The site on bacterial methylglyoxal synthase posed a problem of mixed chemistry. Its helices presented aliphatic and aromatic side chains alongside acids, bases and glutamines, so a binder had to cover nonpolar surface while accommodating the polar groups around it.

Target sequence: MKKTTRTMAAHKHVALVAHDNCKGELLRWVTENKEKLQRHFLYATGTTGHMLSKETGLAIKSMISGPMGGDQQLGALISEGKIDVLIFFWDPLNAVPHDPDVKALLRIASVWNIPVATNRASAKFLFSSSLMEQEVQIEIPDYQAYLAERT

Starting nanobody (VHH): QVQLQESGGGLVQPGSSLRLSCAASGFTFSTFSMHWVRQAPGKGPEWVSSIGVDSGTINYATSVKGRFSISRDNPSKTLYLQMNSLRPEDSAVYYCAALGFIFSGDGVSLEVYRGQGTQVTVSS

Modelled complex:
Amino acid sequence: MKKTTRTMAAHKHVALVAHDNCKGELLRWVTENKEKLQRHFLYATGTTGHMLSKETGLAIKSMISGPMGGDQQLGALISEGKIDVLIFFWDPLNAVPHDPDVKALLRIASVWNIPVATNRASAKFLFSSSLMEQEVQIEIPDYQAYLAERT
Amino acid sequence: QVQLQESGGGLVQPGSSLRLSCAASGFTFSTFSMHWVRQAPGKGPEWVSSIGVDSGTINYATSVKGRFSISRDNPSKTLYLQMNSLRPEDSAVYYCAALGFIFSGDGVSLEVYRGQGTQVTVSS
Repeated sequence: MKKTTRTMAAHKHVALVAHDNCKGELLRWVTENKEKLQRHFLYATGTTGHMLSKETGLAIKSMISGPMGGDQQLGALISEGKIDVLIFFWDPLNAVPHDPDVKALLRIASVWNIPVATNRASAKFLFSSSLMEQEVQIEIPDYQAYLAERT
Repeated sequence: QVQLQESGGGLVQPGSSLRLSCAASGFTFSTFSMHWVRQAPGKGPEWVSSIGVDSGTINYATSVKGRFSISRDNPSKTLYLQMNSLRPEDSAVYYCAALGFIFSGDGVSLEVYRGQGTQVTVSS
């Protein structure tokens, strides 16, 4: 697939996602990092967004979809360059029906070359980077070229 | 089964307006970016405009910017193209296209769908 570039702005678009059993851990991490996070635009799936906004007071856009889950909406936003960072605390030991699709989201995030943290340690390293506060240029698939080849 | 059905084309005079519609079914419309592509006789396909899933990302080809307006209505699964100040060089078959992911079990696939097109002819 042909490549192009896009620029992440200094204020990042951060998606906050957790499996049900990891919502408490995500809430703790978000609360601990509230000052850093409030400088960015925050997005979350389903009831996670409502819970985080209520408990922390942060402005969080919740993704609620009818028959499809918020993970499909999030994947689409990543592919459109609307998400710069994915924080996704998932439960590797206890899969629950309707939890966000781990493999699909991680694959999409890898293809669109965005930073991902799947645990608090990785999130700590990521948010300690000065790059979180700077413009960053990344290489991504050329989606328009892909479409042109198939239309 | 996926369907994209374009309508609203026709024969019009220069300076006229037309509104194209594309009715979608068989996929999750709200998670697909939507696009208009046109093809004039003897030429390759030309991208016209795109609209993202949340209607917040809208782009136009330089040849139509300021004259054409793309929009979508997710509840009715319909894509629109308002074409104003039409010119003879806008004559083409206009195709609706959809680009998005399908989440299927343990996988994901990137899909492109295209309709059959609607003819727009701008002539004196």

All structures and outcomes were computed by modelling and comparing interfaces, and none was measured. Numbering runs sequentially along each chain, without an antibody scheme. Each round edited the reference, meaning the best design up to that point.

## Round 1: CDR1 position 31

Thr31→Phe scored below the starting design and was dropped. The threonine had rested against target Gln72, and the ring extended that contact to Met68 and Gly69, while binder Trp47 picked up target Gln144. These added contacts did not explain the loss.

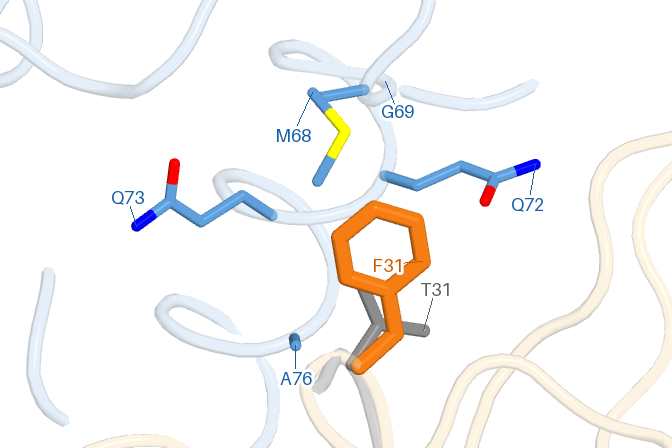
Thr31→Phe beside target Met68, Gly69 and Gln72, with the old side chain in gray, the new one in orange and target residues in blue. Only one of the repeated predictions is pictured each time, with dashes for its possible hydrogen bonds; the text follows the consensus of the predictions, so the two can differ.

## Round 2: CDR3 position 101

Phe101→Tyr raised predicted affinity and entered the reference. The phenylalanine had lain against target Ser79, Ile108 and Trp112. Tyrosine kept Ile108, gave up Ser79, packed against Tyr143 and hydrogen-bonded to both Trp112 and Tyr143. The hydroxyl probably paid off because these target aromatics carry polar groups of their own, which a bare phenyl ring serves poorly.

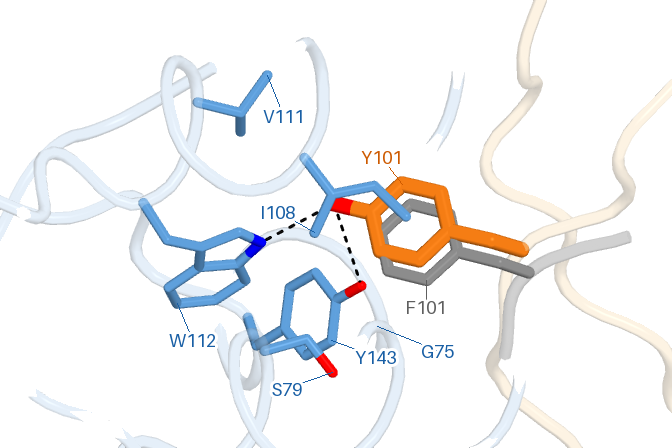
Phe101→Tyr among target Ser79, Ile108, Trp112 and Tyr143.

## Round 3: CDR2 position 54

Asp54→Tyr brought a large predicted loss, so aspartate stayed. It had sat near the like-charged target Glu80, an apparent liability. Tyrosine removed that charge but found no stable partner, although binder Tyr101 gained packing against target Trp112. The contacts offered no clear reason for so large a drop.

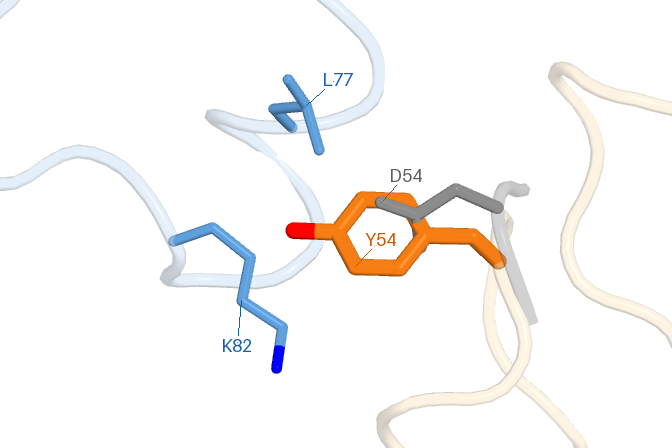
Asp54→Tyr with target Leu77 and Lys82.

## Round 4: CDR3 position 103

With Phe103→Asn, predicted affinity fell sharply, and the edit was discarded. The ring had spanned target Gln72, Asp101, Ala104 and Ile108. Asparagine retained packing only with Ala104 and made a hydrogen bond to Asp101, while binder Tyr101 lost its bond to target Tyr143. The new polar contact was apparently a poor trade for broad nonpolar coverage.

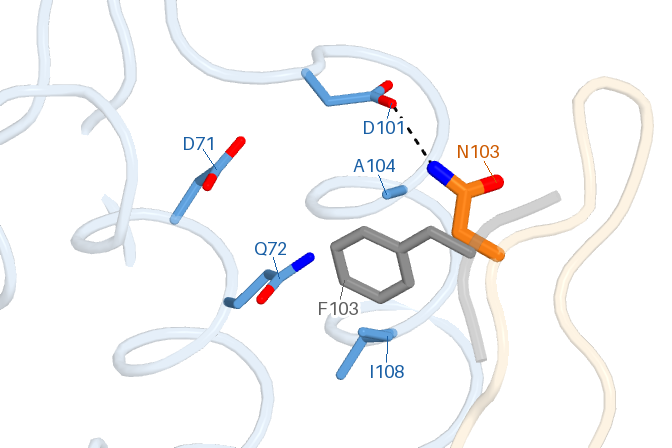
Phe103→Asn among target Gln72, Asp101, Ala104 and Ile108.

## Round 5: CDR2 position 53

Val53→Ile scored above the reference and was carried forward with Tyr101. Valine had touched target Ala76 and Glu80, with a backbone hydrogen bond to the latter. Isoleucine preserved all of this and also reached Leu77. Its extra carbon likely buried more of the helix face without disturbing the backbone.

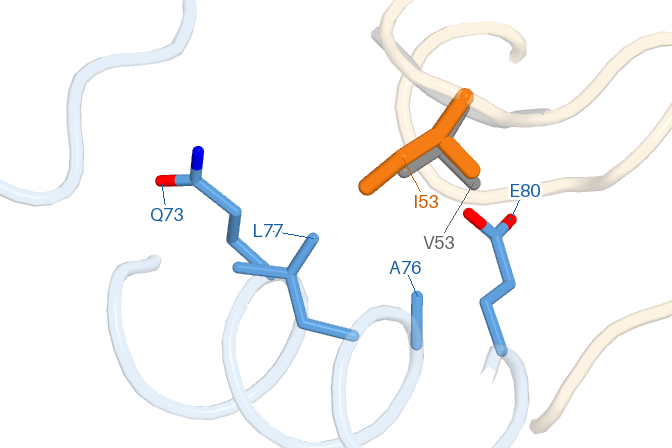
Val53→Ile beside target Ala76, Leu77 and Glu80.

## Round 6: CDR3 position 110

Leu110→Phe was predicted to be very harmful and was not kept. Both side chains lay against target Tyr143 and Tyr146, but the surroundings changed. Binder Leu99 shifted from target Tyr146 to Leu147, binder Val112 left target Arg150, and binder Thr57 lost its hydrogen bond to target Lys82. This suggested that the larger ring fitted only by unsettling other parts of the interface.

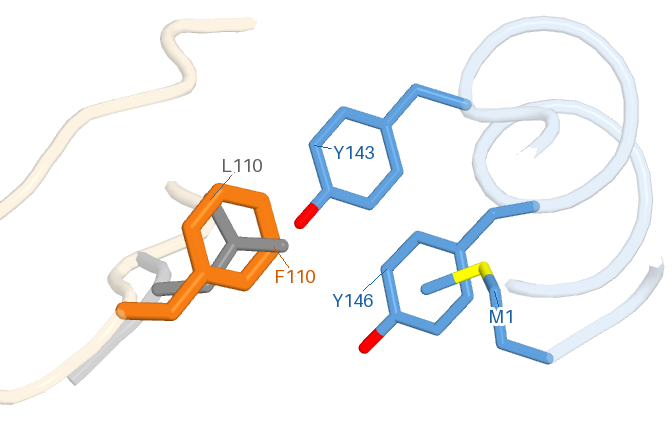
Leu110→Phe with target Met1, Tyr143 and Tyr146.

## Round 7: CDR2 position 54

Asp54→Ser lowered predicted affinity, leaving the reference unchanged. Serine removed the charge near target Glu80 but made no lasting contact, and framework Val37 of the binder lost touch with target Thr151. Since small and large neutral replacements had both lost ground, the aspartate may have served a role that the contacts did not reveal, perhaps in shaping the loop.

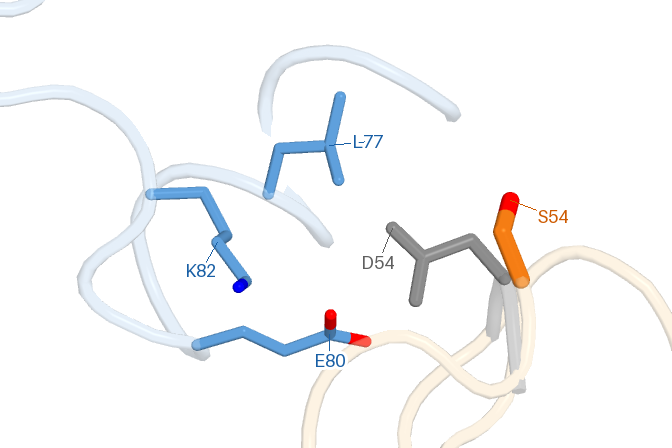
Asp54→Ser with target Leu77, Glu80 and Lys82.

## Round 8: CDR3 position 104

Ser104→Asp gave a predicted loss and was set aside. Serine had only grazed target Asp101, and the new aspartate had no consistent partner, though binder Thr28 gained contact with target Met68. Repulsion between the acids was a possible cause, but the contacts did not establish it.

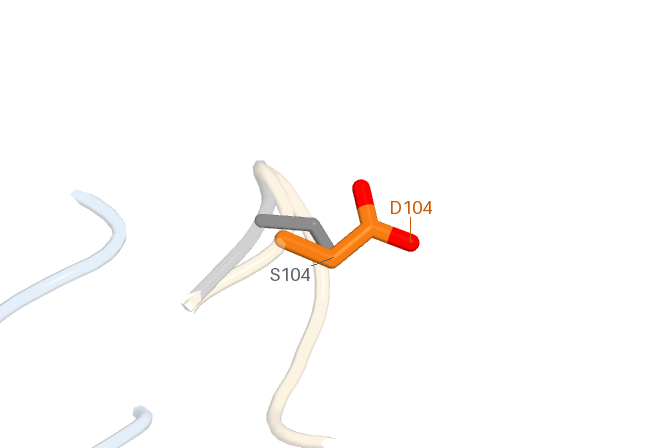
Ser104→Asp, with no target residue near enough to be drawn.

## Round 9: Positions 53, 101 and 108

Ile53→Asn + Tyr101→Ile + Val108→Asn scored far below the reference and was rejected. Binder Ile53 had covered target Ala76, Leu77 and Glu80, binder Tyr101 had bonded to target Trp112 and Tyr143, and Val108 in CDR3 had met target Ala104, Arg107 and Ile108. The variant could not be placed reliably on the target. Losing nonpolar packing and the tyrosine hydroxyl together plausibly mattered, but no single edit could be blamed.

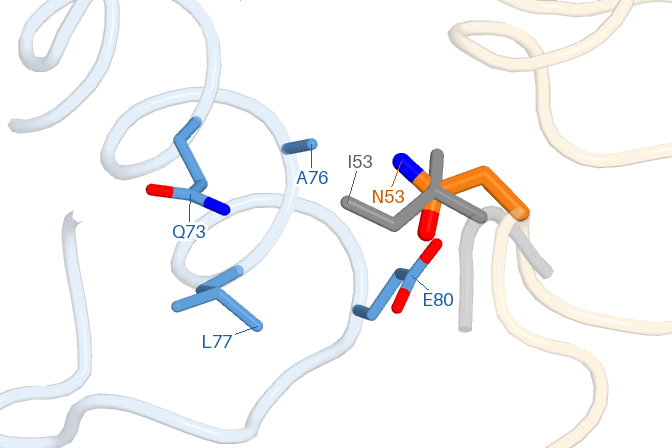
Ile53→Asn with target Ala76, Leu77 and Glu80.

## Round 10: Positions 53, 107 and 110

After Ile53→Thr + Gly107→Glu + Leu110→Ile, predicted affinity fell steeply, and the reference stood. Gly107 in CDR3 had just brushed target Arg107, so a glutamate might have paired with it, but the modelled complex was too uncertain to show new contacts. The other edits altered side chains lying on target Leu77 and on Tyr143 and Tyr146. Any of the changes, including the loss of glycine's flexibility, could have contributed.

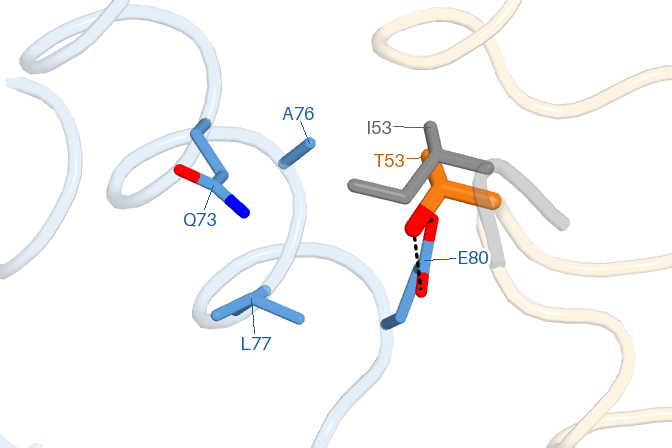
Ile53→Thr with target Ala76, Leu77 and Glu80.

## Round 11: Positions 57, 106 and 110

Thr57→Ala + Asp106→Leu + Leu110→Thr produced a large predicted loss, and none was retained. Alanine removed the CDR2 hydroxyl that had bonded to target Lys82, and threonine offered less nonpolar surface to the target tyrosines. Asp106 in CDR3 had bonded to target Arg107 through its backbone, which leucine could in principle also do. No dependable binding geometry emerged, so the cause remained unresolved.

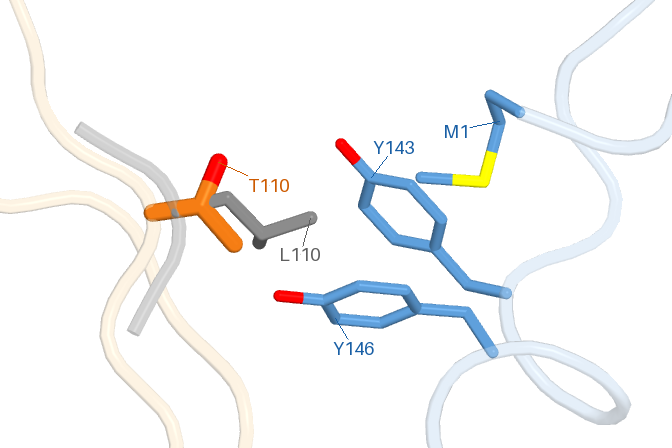
Leu110→Thr with target Met1, Tyr143 and Tyr146.

## Round 12: CDR2 position 50

Ser50→Leu was predicted to be harmful, and serine remained. Either residue only skimmed target Gln144, and with leucine the bond from binder Thr57 to target Lys82 disappeared. The added bulk bought no packing and may have nudged the loop.

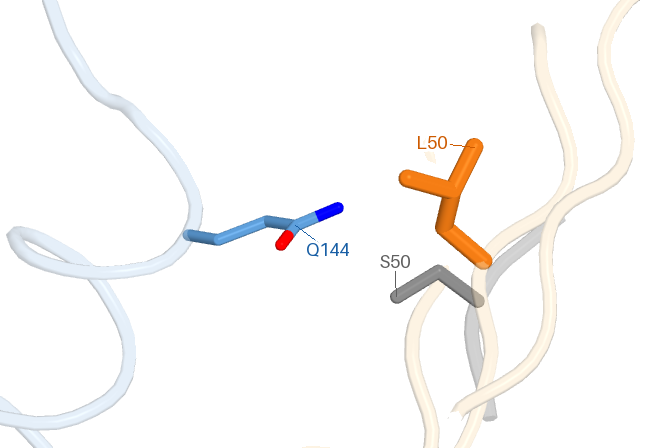
Ser50→Leu beside target Gln144.

## Round 13: Positions 31, 57 and 104

Thr31→Val + Thr57→Asn + Ser104→Asp delivered a predicted gain, and all three joined the reference. Valine kept threonine's contact with target Gln72 and added Gln73. Asparagine maintained the hydrogen bond to target Lys82 and made another to the backbone of Glu80, as its longer amide side chain could allow. Binder Asp104 again had no stable partner, where serine had grazed target Asp101. Because that edit had lost on its own, the benefit probably came from one or both of the others, though neither was tested separately.

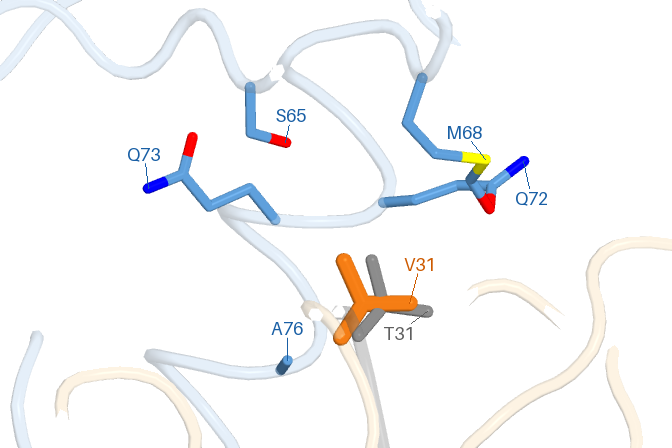
Thr31→Val with target Met68, Gln72 and Gln73.

## Round 14: Positions 28, 31 and 99

Thr28→Ser + Val31→Tyr + Leu99→Ile scored far below the reference and was dropped. In CDR1, Thr28 had leaned on target Met68, whereas serine only brushed Gln72. Binder Tyr31 still met target Gln72 and Gln73, and Ile99 in CDR3 still met target Tyr143 and Tyr146. However, packing was lost between binder Tyr101 and target Tyr143, and between binder Phe103 and target Asp101. CDR3 may have been seated less well, but the edits could not be disentangled.

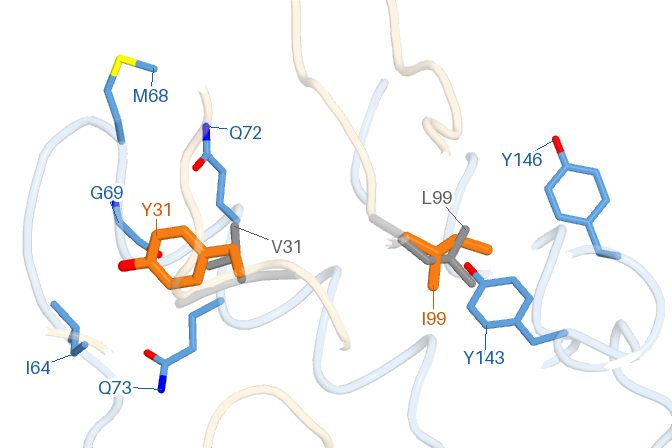
Val31→Tyr + Leu99→Ile with target Met68, Gln72, Gln73, Tyr143 and Tyr146.

## Round 15: Positions 30, 52 and 110

Ser30→Thr + Gly52→Phe + Leu110→Arg cut predicted affinity heavily and was not adopted. Ser30 in CDR1 had made no steady contact, Gly52 in CDR2 had scarcely reached target Glu80, and binder Leu110 had rested on target Tyr143 and Tyr146. The variant's position on the target was too uncertain to interpret. Crowding at the former glycine and a charge in the leucine's nonpolar seat were both plausible causes.

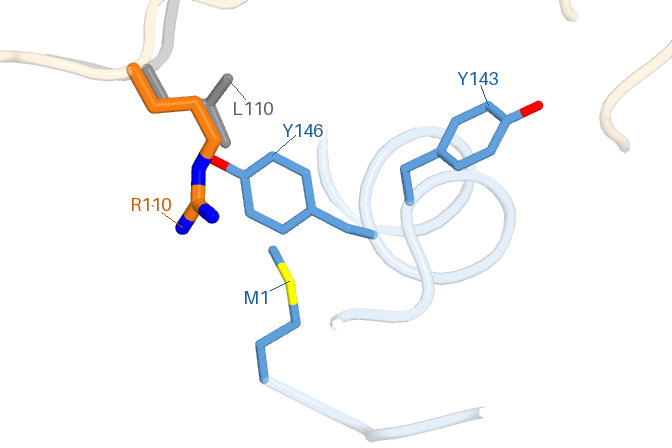
Leu110→Arg with target Met1, Tyr143 and Tyr146.

## The final design and what the target favored

The best design was the reference from round 13, which scored far above the start and had a confidently predicted interface. It carried Thr31→Val + Val53→Ile + Thr57→Asn + Phe101→Tyr + Ser104→Asp.

Final sequence: QVQLQESGGGLVQPGSSLRLSCAASGFTFSVFSMHWVRQAPGKGPEWVSSIGIDSGNINYATSVKGRFSISRDNPSKTLYLQMNSLRPEDSAVYYCAALGYIFDGDGVSLEVYRGQGTQVTVSS

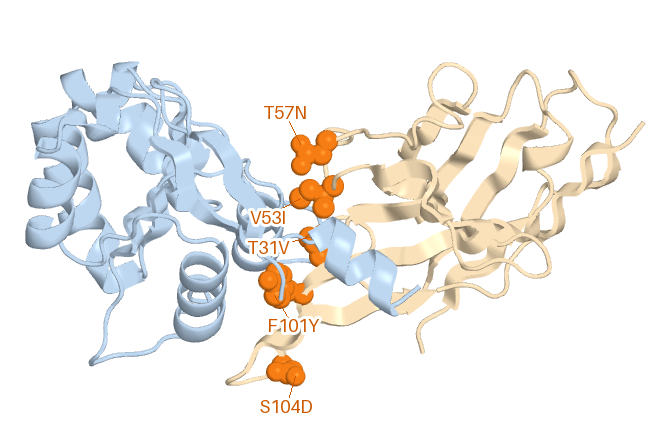
The whole final complex, with the target in pale blue, the binder in pale orange and side chains that differ from the start as orange spheres.

The predictions favored a largely nonpolar CDR3 with well-placed hydrogen bonds. Binder position 101 did best with a tyrosine bonding to target Trp112 and Tyr143, and position 103 with a phenyl ring over target Ala104 and Ile108, a patch shared with binder Val108. Leucines at binder positions 99 and 110 covered target Tyr143 and Tyr146. Every variant replacing Leu110 fared far worse, although only phenylalanine was tested alone.

Outside CDR3, the predictions favored isoleucine at binder position 53, reaching target Leu77, and retention of binder Asp54 despite the neighboring acid. A small branched residue at 31 and an amide at 57 were supported only in combination. The predictions argued against aromatic bulk at binder positions 31 and 110, leucine at 50, and trading the ring at 103 for a small polar group. Each gain preserved the core contacts and extended them modestly.